Student: The target is a KTSC domain-containing protein from Verrucomicrobiales: MNTKQIHQWRASAAINSDASELALQFTDGTQGVFKNLPPMRLAALVAVLESSQRAFVTLDGSNQPWISNAPNAPGE

The starting antibody Fv, numbered sequentially along each chain, is: VH: EVQLQQSGAELVRAGSSVKMSCKASGYTFTDFAMNWVKQRPGQGLEWIGYISAYFGSTKYNEKFKGKTTLTVDKSSSTAYMQLRSLTSEDSAVYFCARVLKQPEHTGFAYWGQGTTLTVSS VL: DIQMTQTTSSLSASLGDRVTISCRASQDISNYLNWYQQKPDGTVSLLIYYASKLASGVPSRFSGSGSGTDYSLTISNLEQEDIATYFCQQSRSLPWTFGGGTKLEIK

Computed backbone of the complex, before any changes:
Amino acid sequence: MNTKQIHQWRASAAINSDASELALQFTDGTQGVFKNLPPMRLAALVAVLESSQRAFVTLDGSNQPWISNAPNAPGE
Amino acid sequence: EVQLQQSGAELVRAGSSVKMSCKASGYTFTDFAMNWVKQRPGQGLEWIGYISAYFGSTKYNEKFKGKTTLTVDKSSSTAYMQLRSLTSEDSAVYFCARVLKQPEHTGFAYWGQGTTLTVSS
Amino acid sequence: DIQMTQTTSSLSASLGDRVTISCRASQDISNYLNWYQQKPDGTVSLLIYYASKLASGVPSRFSGSGSGTDYSLTISNLEQEDIATYFCQQSRSLPWTFGGGTKLEIK
Repeated sequence: MNTKQIHQWRASAAINSDASELALQFTDGTQGVFKNLPPMRLAALVAVLESSQRAFVTLDGSNQPWISNAPNAPGE
Repeated sequence: EVQLQQSGAELVRAGSSVKMSCKASGYTFTDFAMNWVKQRPGQGLEWIGYISAYFGSTKYNEKFKGKTTLTVDKSSSTAYMQLRSLTSEDSAVYFCARVLKQPEHTGFAYWGQGTTLTVSS
Repeated sequence: DIQMTQTTSSLSASLGDRVTISCRASQDISNYLNWYQQKPDGTVSLLIYYASKLASGVPSRFSGSGSGTDYSLTISNLEQEDIATYFCQQSRSLPWTFGGGTKLEIK
């Protein structure tokens, strides 16, 4: 399992469509840009990002990345 | 599909600077960072650094800090690498490369053809 | 910095052979290990990522294995086009670092 701390992020959503994106910059300097998120998913992800001063992306043993306000995958 | 087209070979004098380019196509340029790799004959491969095409931020291998400046031009989907104060140690082939997928580094799946730099005295 | 060591710098084998190229990391890299092929013309391509996952379009005669600090690339049924230099690379932590390479020649 690999965890990266988020340094900064930007969320964008179209006013007149479901188009959206979430861009992340990690403290190691790498990036991730995620597009075409359903509006409710983007809102949920932003809520996690806003919930503390530290947020993380964790890659579990599957192919699923997680955003969390703790440095571990869900279920811990 | 995804293609990284680098600028042509350079022959430059020691002490000068050079700026080489890497034009990306086949994907949305801002979705991925661009990495740069140096290869001297007999020295193998060295990661120089990368630049976030989305954020414009850079991360350099400490060995190349001060030698290298990375920039992007989003409108032309082009990344640039400038090398300053050139010496014979800078003579090498330079590659641009993009990772397979994000957020983890899962290998450089796409490589440019390389730009050969020769520094003369 | 994590140092990557390929102790065999060159290797000679016959067509049809099975060859194994080794790579060792100076600390645990948790399978964040990639393999590249550089052809004689200088062209570099990704063969294996995450220790054992085959990159798109790569023949199945290539396979990767290992864990922790010890990793291997195996080429079964060696072909003429496999003349190349093979590099391992860790992507666990910055700076990303490469092994010194193993040059494969066919006798």

Tutor: All structures and binding effects here are computed predictions, not experimental measurements.

Student: Does VH P103->G + VH E104->R bind better or worse than the template, our best design so far?

Tutor: Worse, by prediction. VH P103 rests against target F26, F34, V57 and L59, and VH E104 also meets L59. The variant cannot be placed reliably, but glycine probably leaves that hydrophobic patch uncovered.

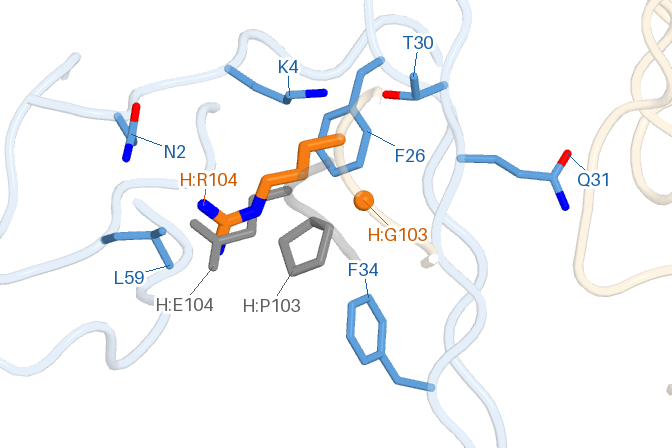
VH P103->G + VH E104->R near target F26, F34 and L59, with old side chains gray, new ones orange and target residues blue. Dashes in these pictures mark polar contacts in a single prediction; a bond that most other predictions lack is treated as absent in the text.

Student: What does VH Y54->L + VH F55->I do to affinity?

Tutor: It lowers predicted affinity sharply. VH Y54 covers target R10, E21, A23 and V33 and hydrogen-bonds to E21, while VH F55 lies over target Q8, A23, L24 and Q25. No dependable pose emerges; branched side chains may cover these strands less well than flat rings.

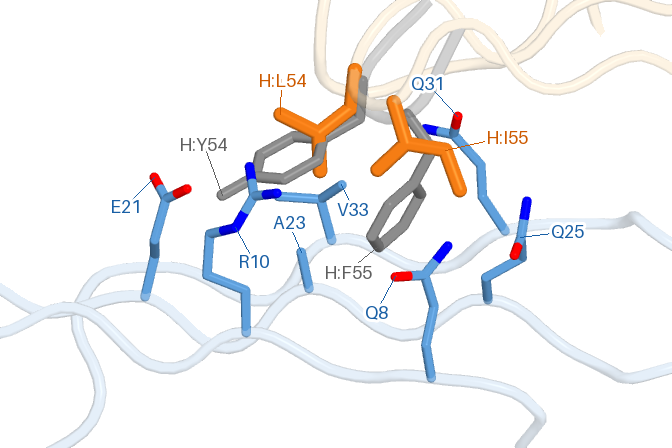
VH Y54->L + VH F55->I, overlaid on the template's pose, near target R10, E21 and A23.

Student: What is your verdict on VH Y54->F + VL R92->V?

Tutor: Unfavourable; modelled binding goes down. Phenylalanine lacks the hydroxyl for bonding to target E21, which may explain it. However, the new pose is uncertain, and VL R92, which grazes target M1 and N2, changes too.

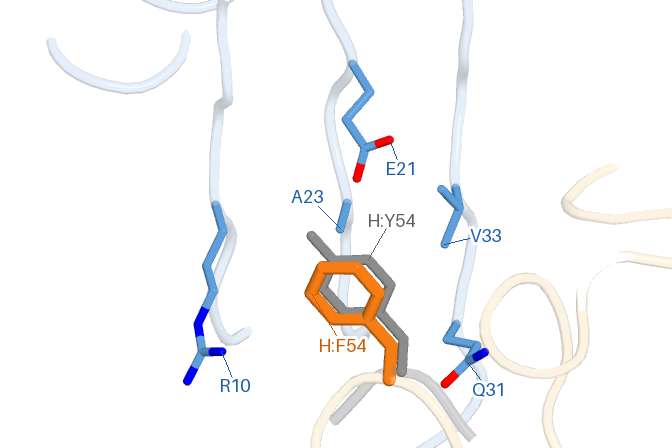
VH Y54->F near target R10, E21 and V33.

Student: Is binding better or worse with VH P103->L + VL A55->Q?

Tutor: Better, as predicted, so this becomes the template. VH L103 keeps target F26 and F34, trades V57 and L59 for P65, and adds a backbone hydrogen bond with target Q31. Unlike proline, leucine offers a backbone NH and a longer hydrophobic reach. VL 55 makes no lasting contact either way, so leucine is the likelier contributor, though it is not tested alone.

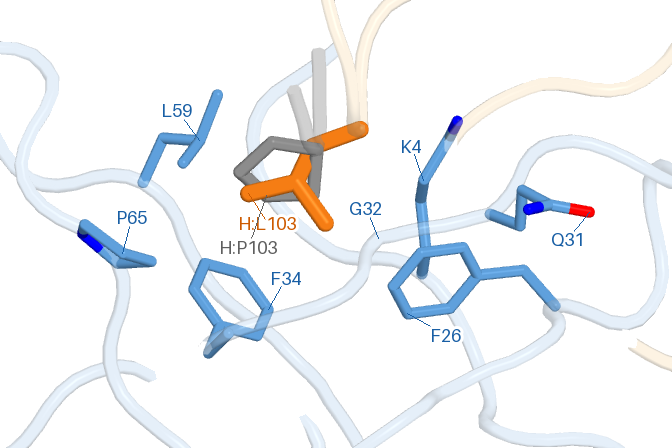
VH P103->L near target F26, Q31, F34 and P65.

Student: How does VH A33->T + VH H105->P affect affinity?

Tutor: It raises computed affinity, and both carry forward. The old residues only skim the target, whereas VH T33 sits against target Q31 and VH P105 against target T30. VH Y54 gains a backbone hydrogen bond to target R10, while VH Y50 loses its bond to target G29. Closer packing from either substitution could be responsible.

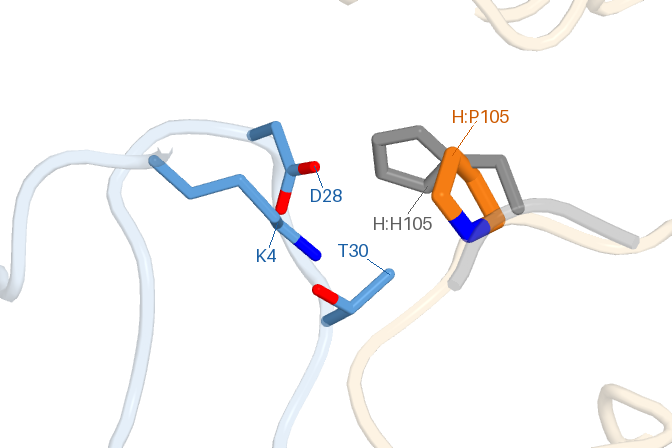
VH H105->P near target K4, D28 and T30.

Student: How would you judge VH D31->H + VH L103->A?

Tutor: Unfavourable; predicted binding falls. VH H31 touches target V33 but gives up aspartate's salt bridge to target K35. VH A103 still reaches target F26, but neither F34 nor P65. Both losses plausibly matter.

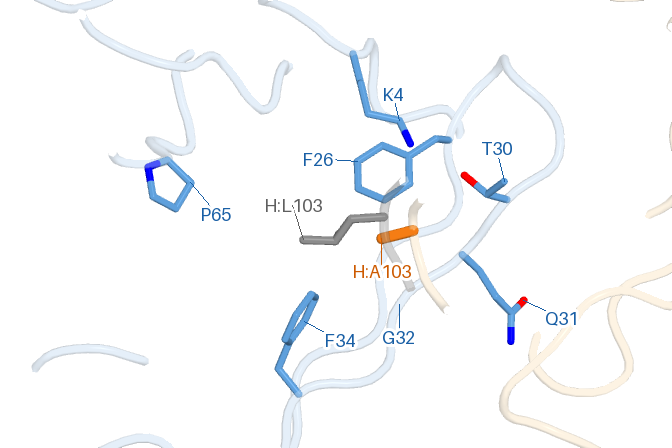
VH L103->A near target F26, F34 and P65.

Student: Does VH F55->N + VL L94->K bind better or worse?

Tutor: Far worse in the model, with no trustworthy pose. In the template, VH F55 spans target Q8 to R10 and A23 to Q25, and VL L94 leans on target D28. Small, polar asparagine probably cannot replace that broad ring, though the lysine may also cost something.

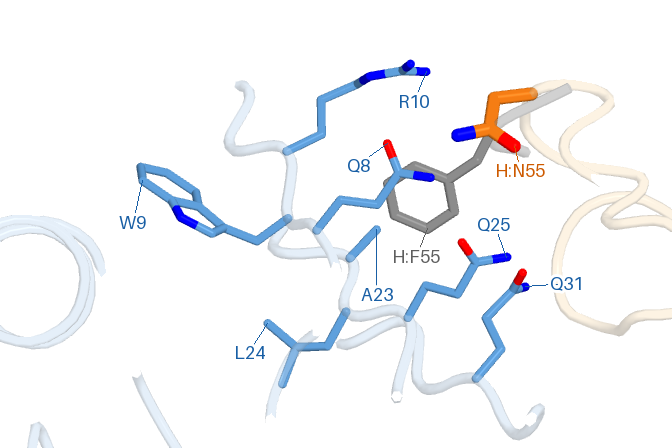
VH F55->N, overlaid on the template's pose, near target Q8, W9 and A23.

Student: Tell me what VH Y54->V + VH L103->G does to affinity.

Tutor: It lowers expected affinity greatly. Both positions retain backbone hydrogen bonds, but VH 54 loses its packing and its bond to target E21, and VH 103 lets go of target F26, F34 and P65. Backbone bonding alone appears insufficient.

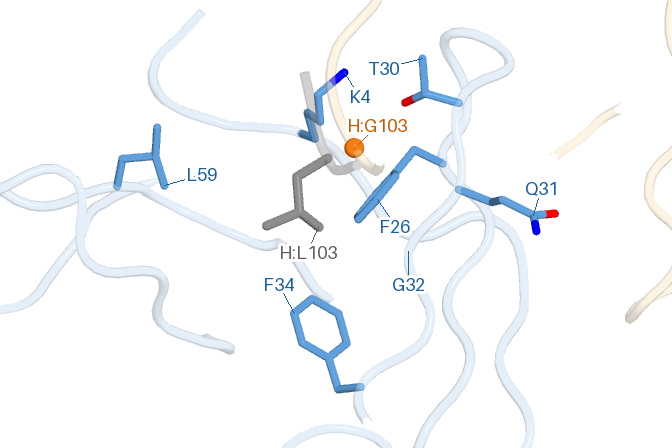
VH L103->G near target K4, F26 and F34.

Student: What verdict would you give VH Y54->N + VH E104->S?

Tutor: Unfavourable; computed binding drops. VH N54 hydrogen-bonds to target R10 but abandons E21, A23 and V33. VH S104 only brushes target L59, where glutamate fits closely. The new polar contact seems not to repay the lost packing.

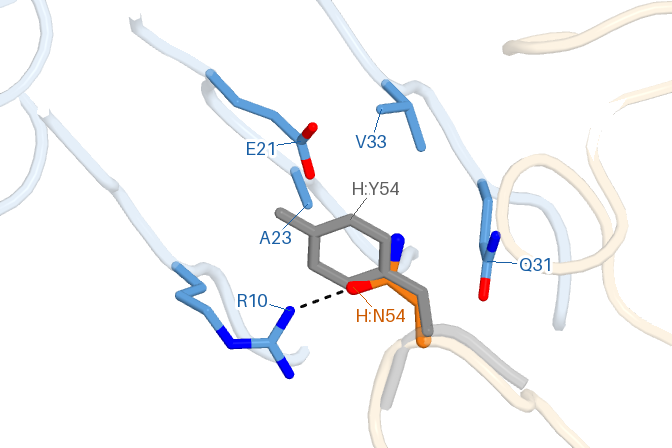
VH Y54->N near target R10, E21 and A23.

Student: Is VH T33->I + VH F55->I better or worse than the template?

Tutor: Worse, by prediction. VH I33 still meets target Q31, but VH I55 loses the ring's hold on target L24 and Q25. Elsewhere, VH L103 slips off target P65, and VH K74 approaches the similarly charged target R10. Reduced coverage and repulsion may both contribute.

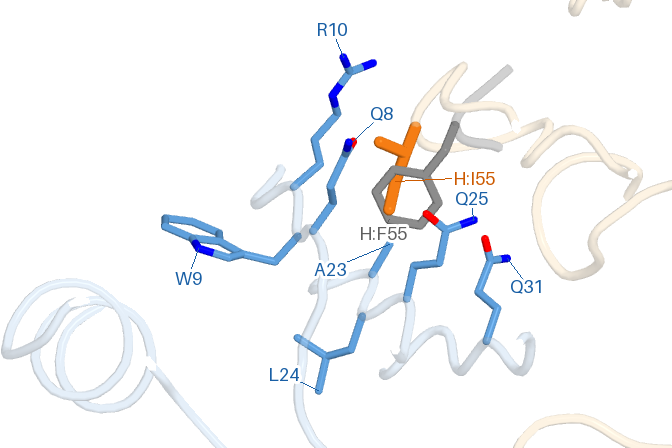
VH F55->I near target A23, L24 and Q25.

Student: What happens to affinity with VH P105->K?

Tutor: Predicted affinity falls. Proline's contact with target T30 gives way to lysine lying against target D28, and VH E104 loses target L59. No salt bridge to D28 appears, so a nearby opposite charge seems poor compensation for proline's fit and rigidity.

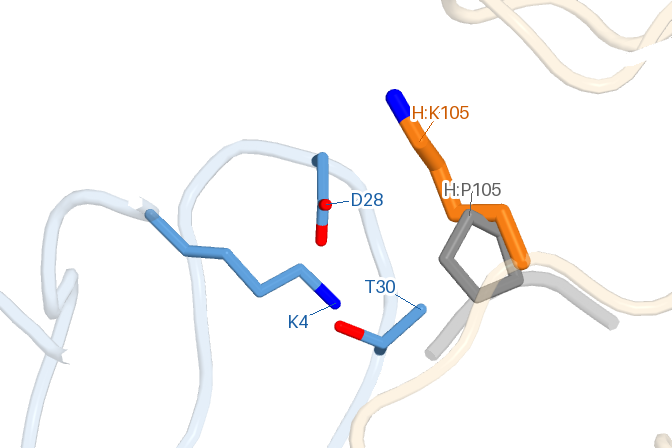
VH P105->K near target D28 and T30.

Student: And your verdict on VL Y32->N?

Tutor: Favourable; modelled binding goes up, making this the template. Tyrosine's hydrogen bond to target N2 disappears, and asparagine makes no stable contact. Meanwhile VH V99 gains target T30, VH Q102 gains target K4 and Q31, and several hydrogen bonds from that VH loop are lost. The benefit may come indirectly from the loop settling differently.

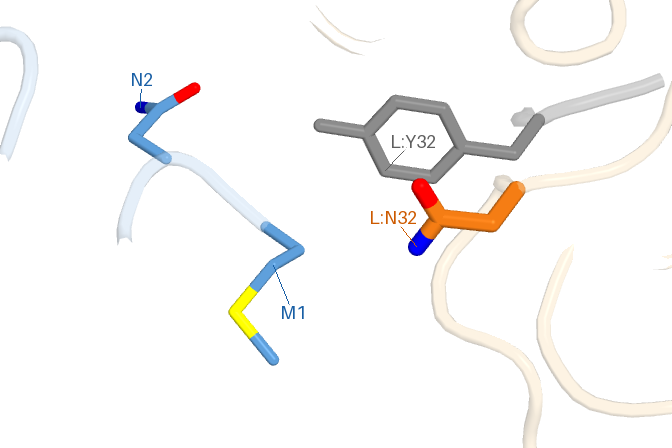
VL Y32->N near target M1 and N2.

Student: Does VH Y54->H + VL W96->R leave binding better or worse?

Tutor: Far worse, the prediction says. VH H54 hydrogen-bonds to target R10 and E21 but no longer packs against E21 or V33. VL W96 bonds to the backbone of target D28 and rests on target T30, whereas arginine merely grazes T30. The two effects cannot be separated here.

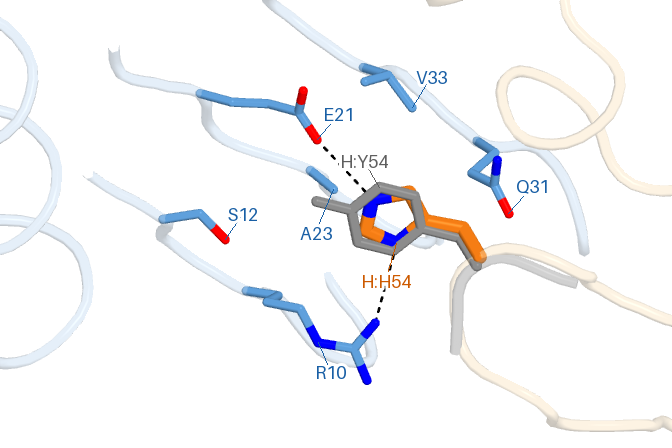
VH Y54->H near target R10, E21 and V33.

Student: What does VH S57->T do to affinity?

Tutor: It leaves computed affinity about unchanged, so the template stays. Serine hydrogen-bonds to target Q8 and Q25. Threonine keeps only Q25, suggesting that the Q8 bond is dispensable.

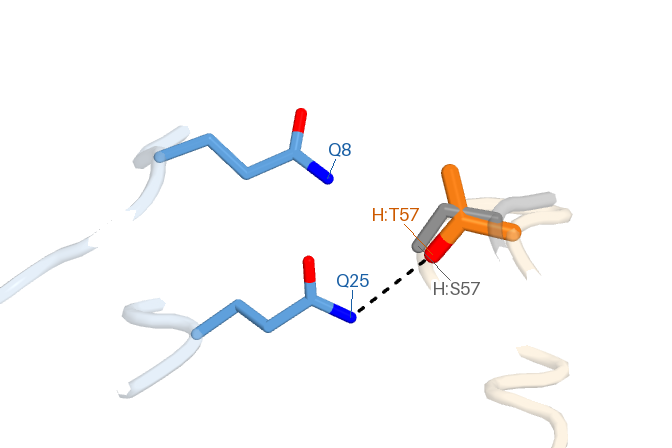
VH S57->T near target Q8 and Q25.

Student: How do you judge VH G56->L + VL W96->K?

Tutor: Favourable; predicted binding rises, and both join the template. VH 56 has no persistent contact before or after. VL K96 only skims target D28 and T30, giving up tryptophan's hydrogen bond and packing. The contacts do not explain this gain.

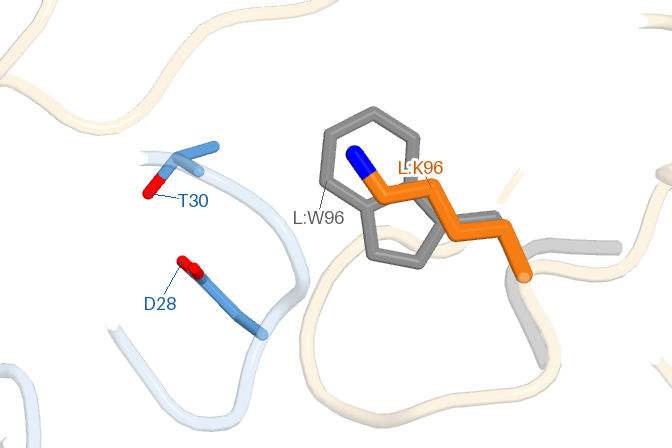
VL W96->K near target D28 and T30.

Student: Is binding better or worse with VH Y50->W + VH L103->V?

Tutor: Worse, as modelled. VH W50 meets target Q25 and G29 just as tyrosine does. VH V103 keeps target F34 and L59 and gains a backbone bond to target K4, but loses F26 and P65. Valine is probably too short to span the patch.

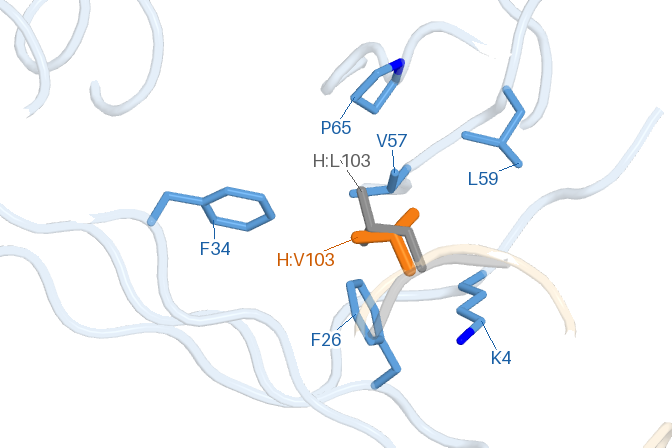
VH L103->V near target F26, F34, L59 and P65.

Student: How does VH D31->N + VH S57->N change affinity?

Tutor: Expected affinity stays about level, and neither is kept. VH N57 preserves the hydrogen bond to target Q25. VH N31 retains its backbone bond to target Q31 and swaps the salt bridge with target K35 for contact with V33, so that bridge seems replaceable.

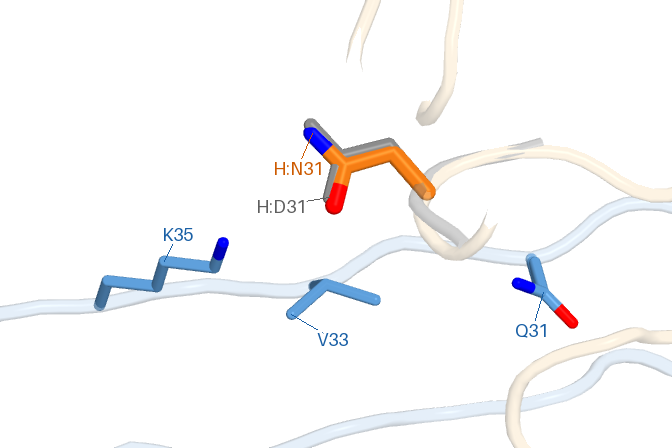
VH D31->N near target Q31, V33 and K35.

Student: What verdict does VH S57->M + VL S91->I get?

Tutor: Unfavourable; computed binding declines. VH M57 touches target Q25 without serine's hydrogen bond, VL I91 loses a faint contact with target D28, and VH Q102 comes off target Q31. A polar partner may suit Q25 better, though either substitution could be responsible.

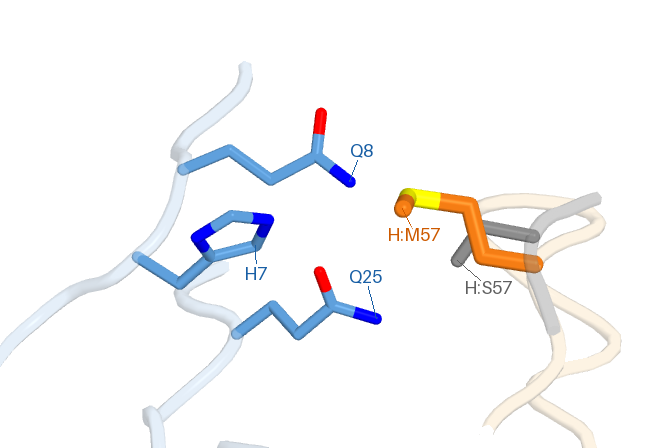
VH S57->M near target Q8 and Q25.

Student: Which design is best overall?

Tutor: The one carrying VH A33->T + VH G56->L + VH P103->L + VH H105->P + VL Y32->N + VL A55->Q + VL W96->K. It has a confidently modelled interface and is predicted to bind far better than the start: VH: EVQLQQSGAELVRAGSSVKMSCKASGYTFTDFTMNWVKQRPGQGLEWIGYISAYFLSTKYNEKFKGKTTLTVDKSSSTAYMQLRSLTSEDSAVYFCARVLKQLEPTGFAYWGQGTTLTVSS VL: DIQMTQTTSSLSASLGDRVTISCRASQDISNNLNWYQQKPDGTVSLLIYYASKLQSGVPSRFSGSGSGTDYSLTISNLEQEDIATYFCQQSRSLPKTFGGGTKLEIK

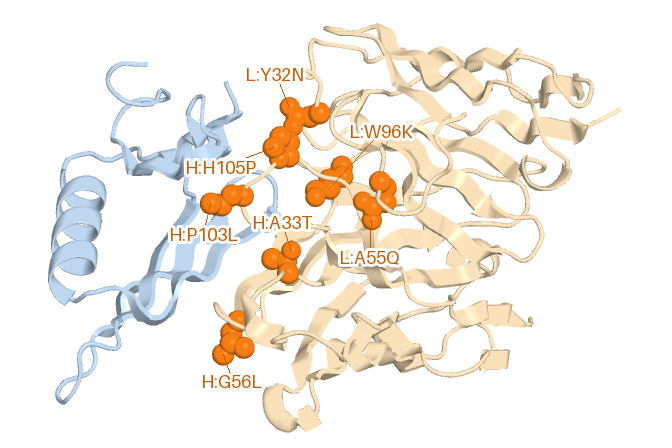
The whole final complex, with the target pale blue, the binder pale orange and side chains that differ from the start as orange spheres.

Student: So what does this target want from a binder?

Tutor: The predictions favour broad coverage of its strands, mostly by VH. That means tyrosine at VH 54, packing from target R10 across to V33 and bonding to E21; phenylalanine at VH 55, over target Q8 to R10 and A23 to Q25; and leucine at VH 103, spanning target F26, F34, L59 and P65.

Around these, they favour proline over lysine at VH 105, threonine at VH 33 against target Q31, and a small hydrogen-bonding residue at VH 57 for target Q25. The rings at VL 32 and VL 96 appear dispensable, as does the charge at VH 31.

Most substitutions come in pairs, so individual preferences remain inferences. Still, every trial that replaces VH Y54 or VH F55, or shortens VH 103, weakens predicted binding, making those the changes to avoid.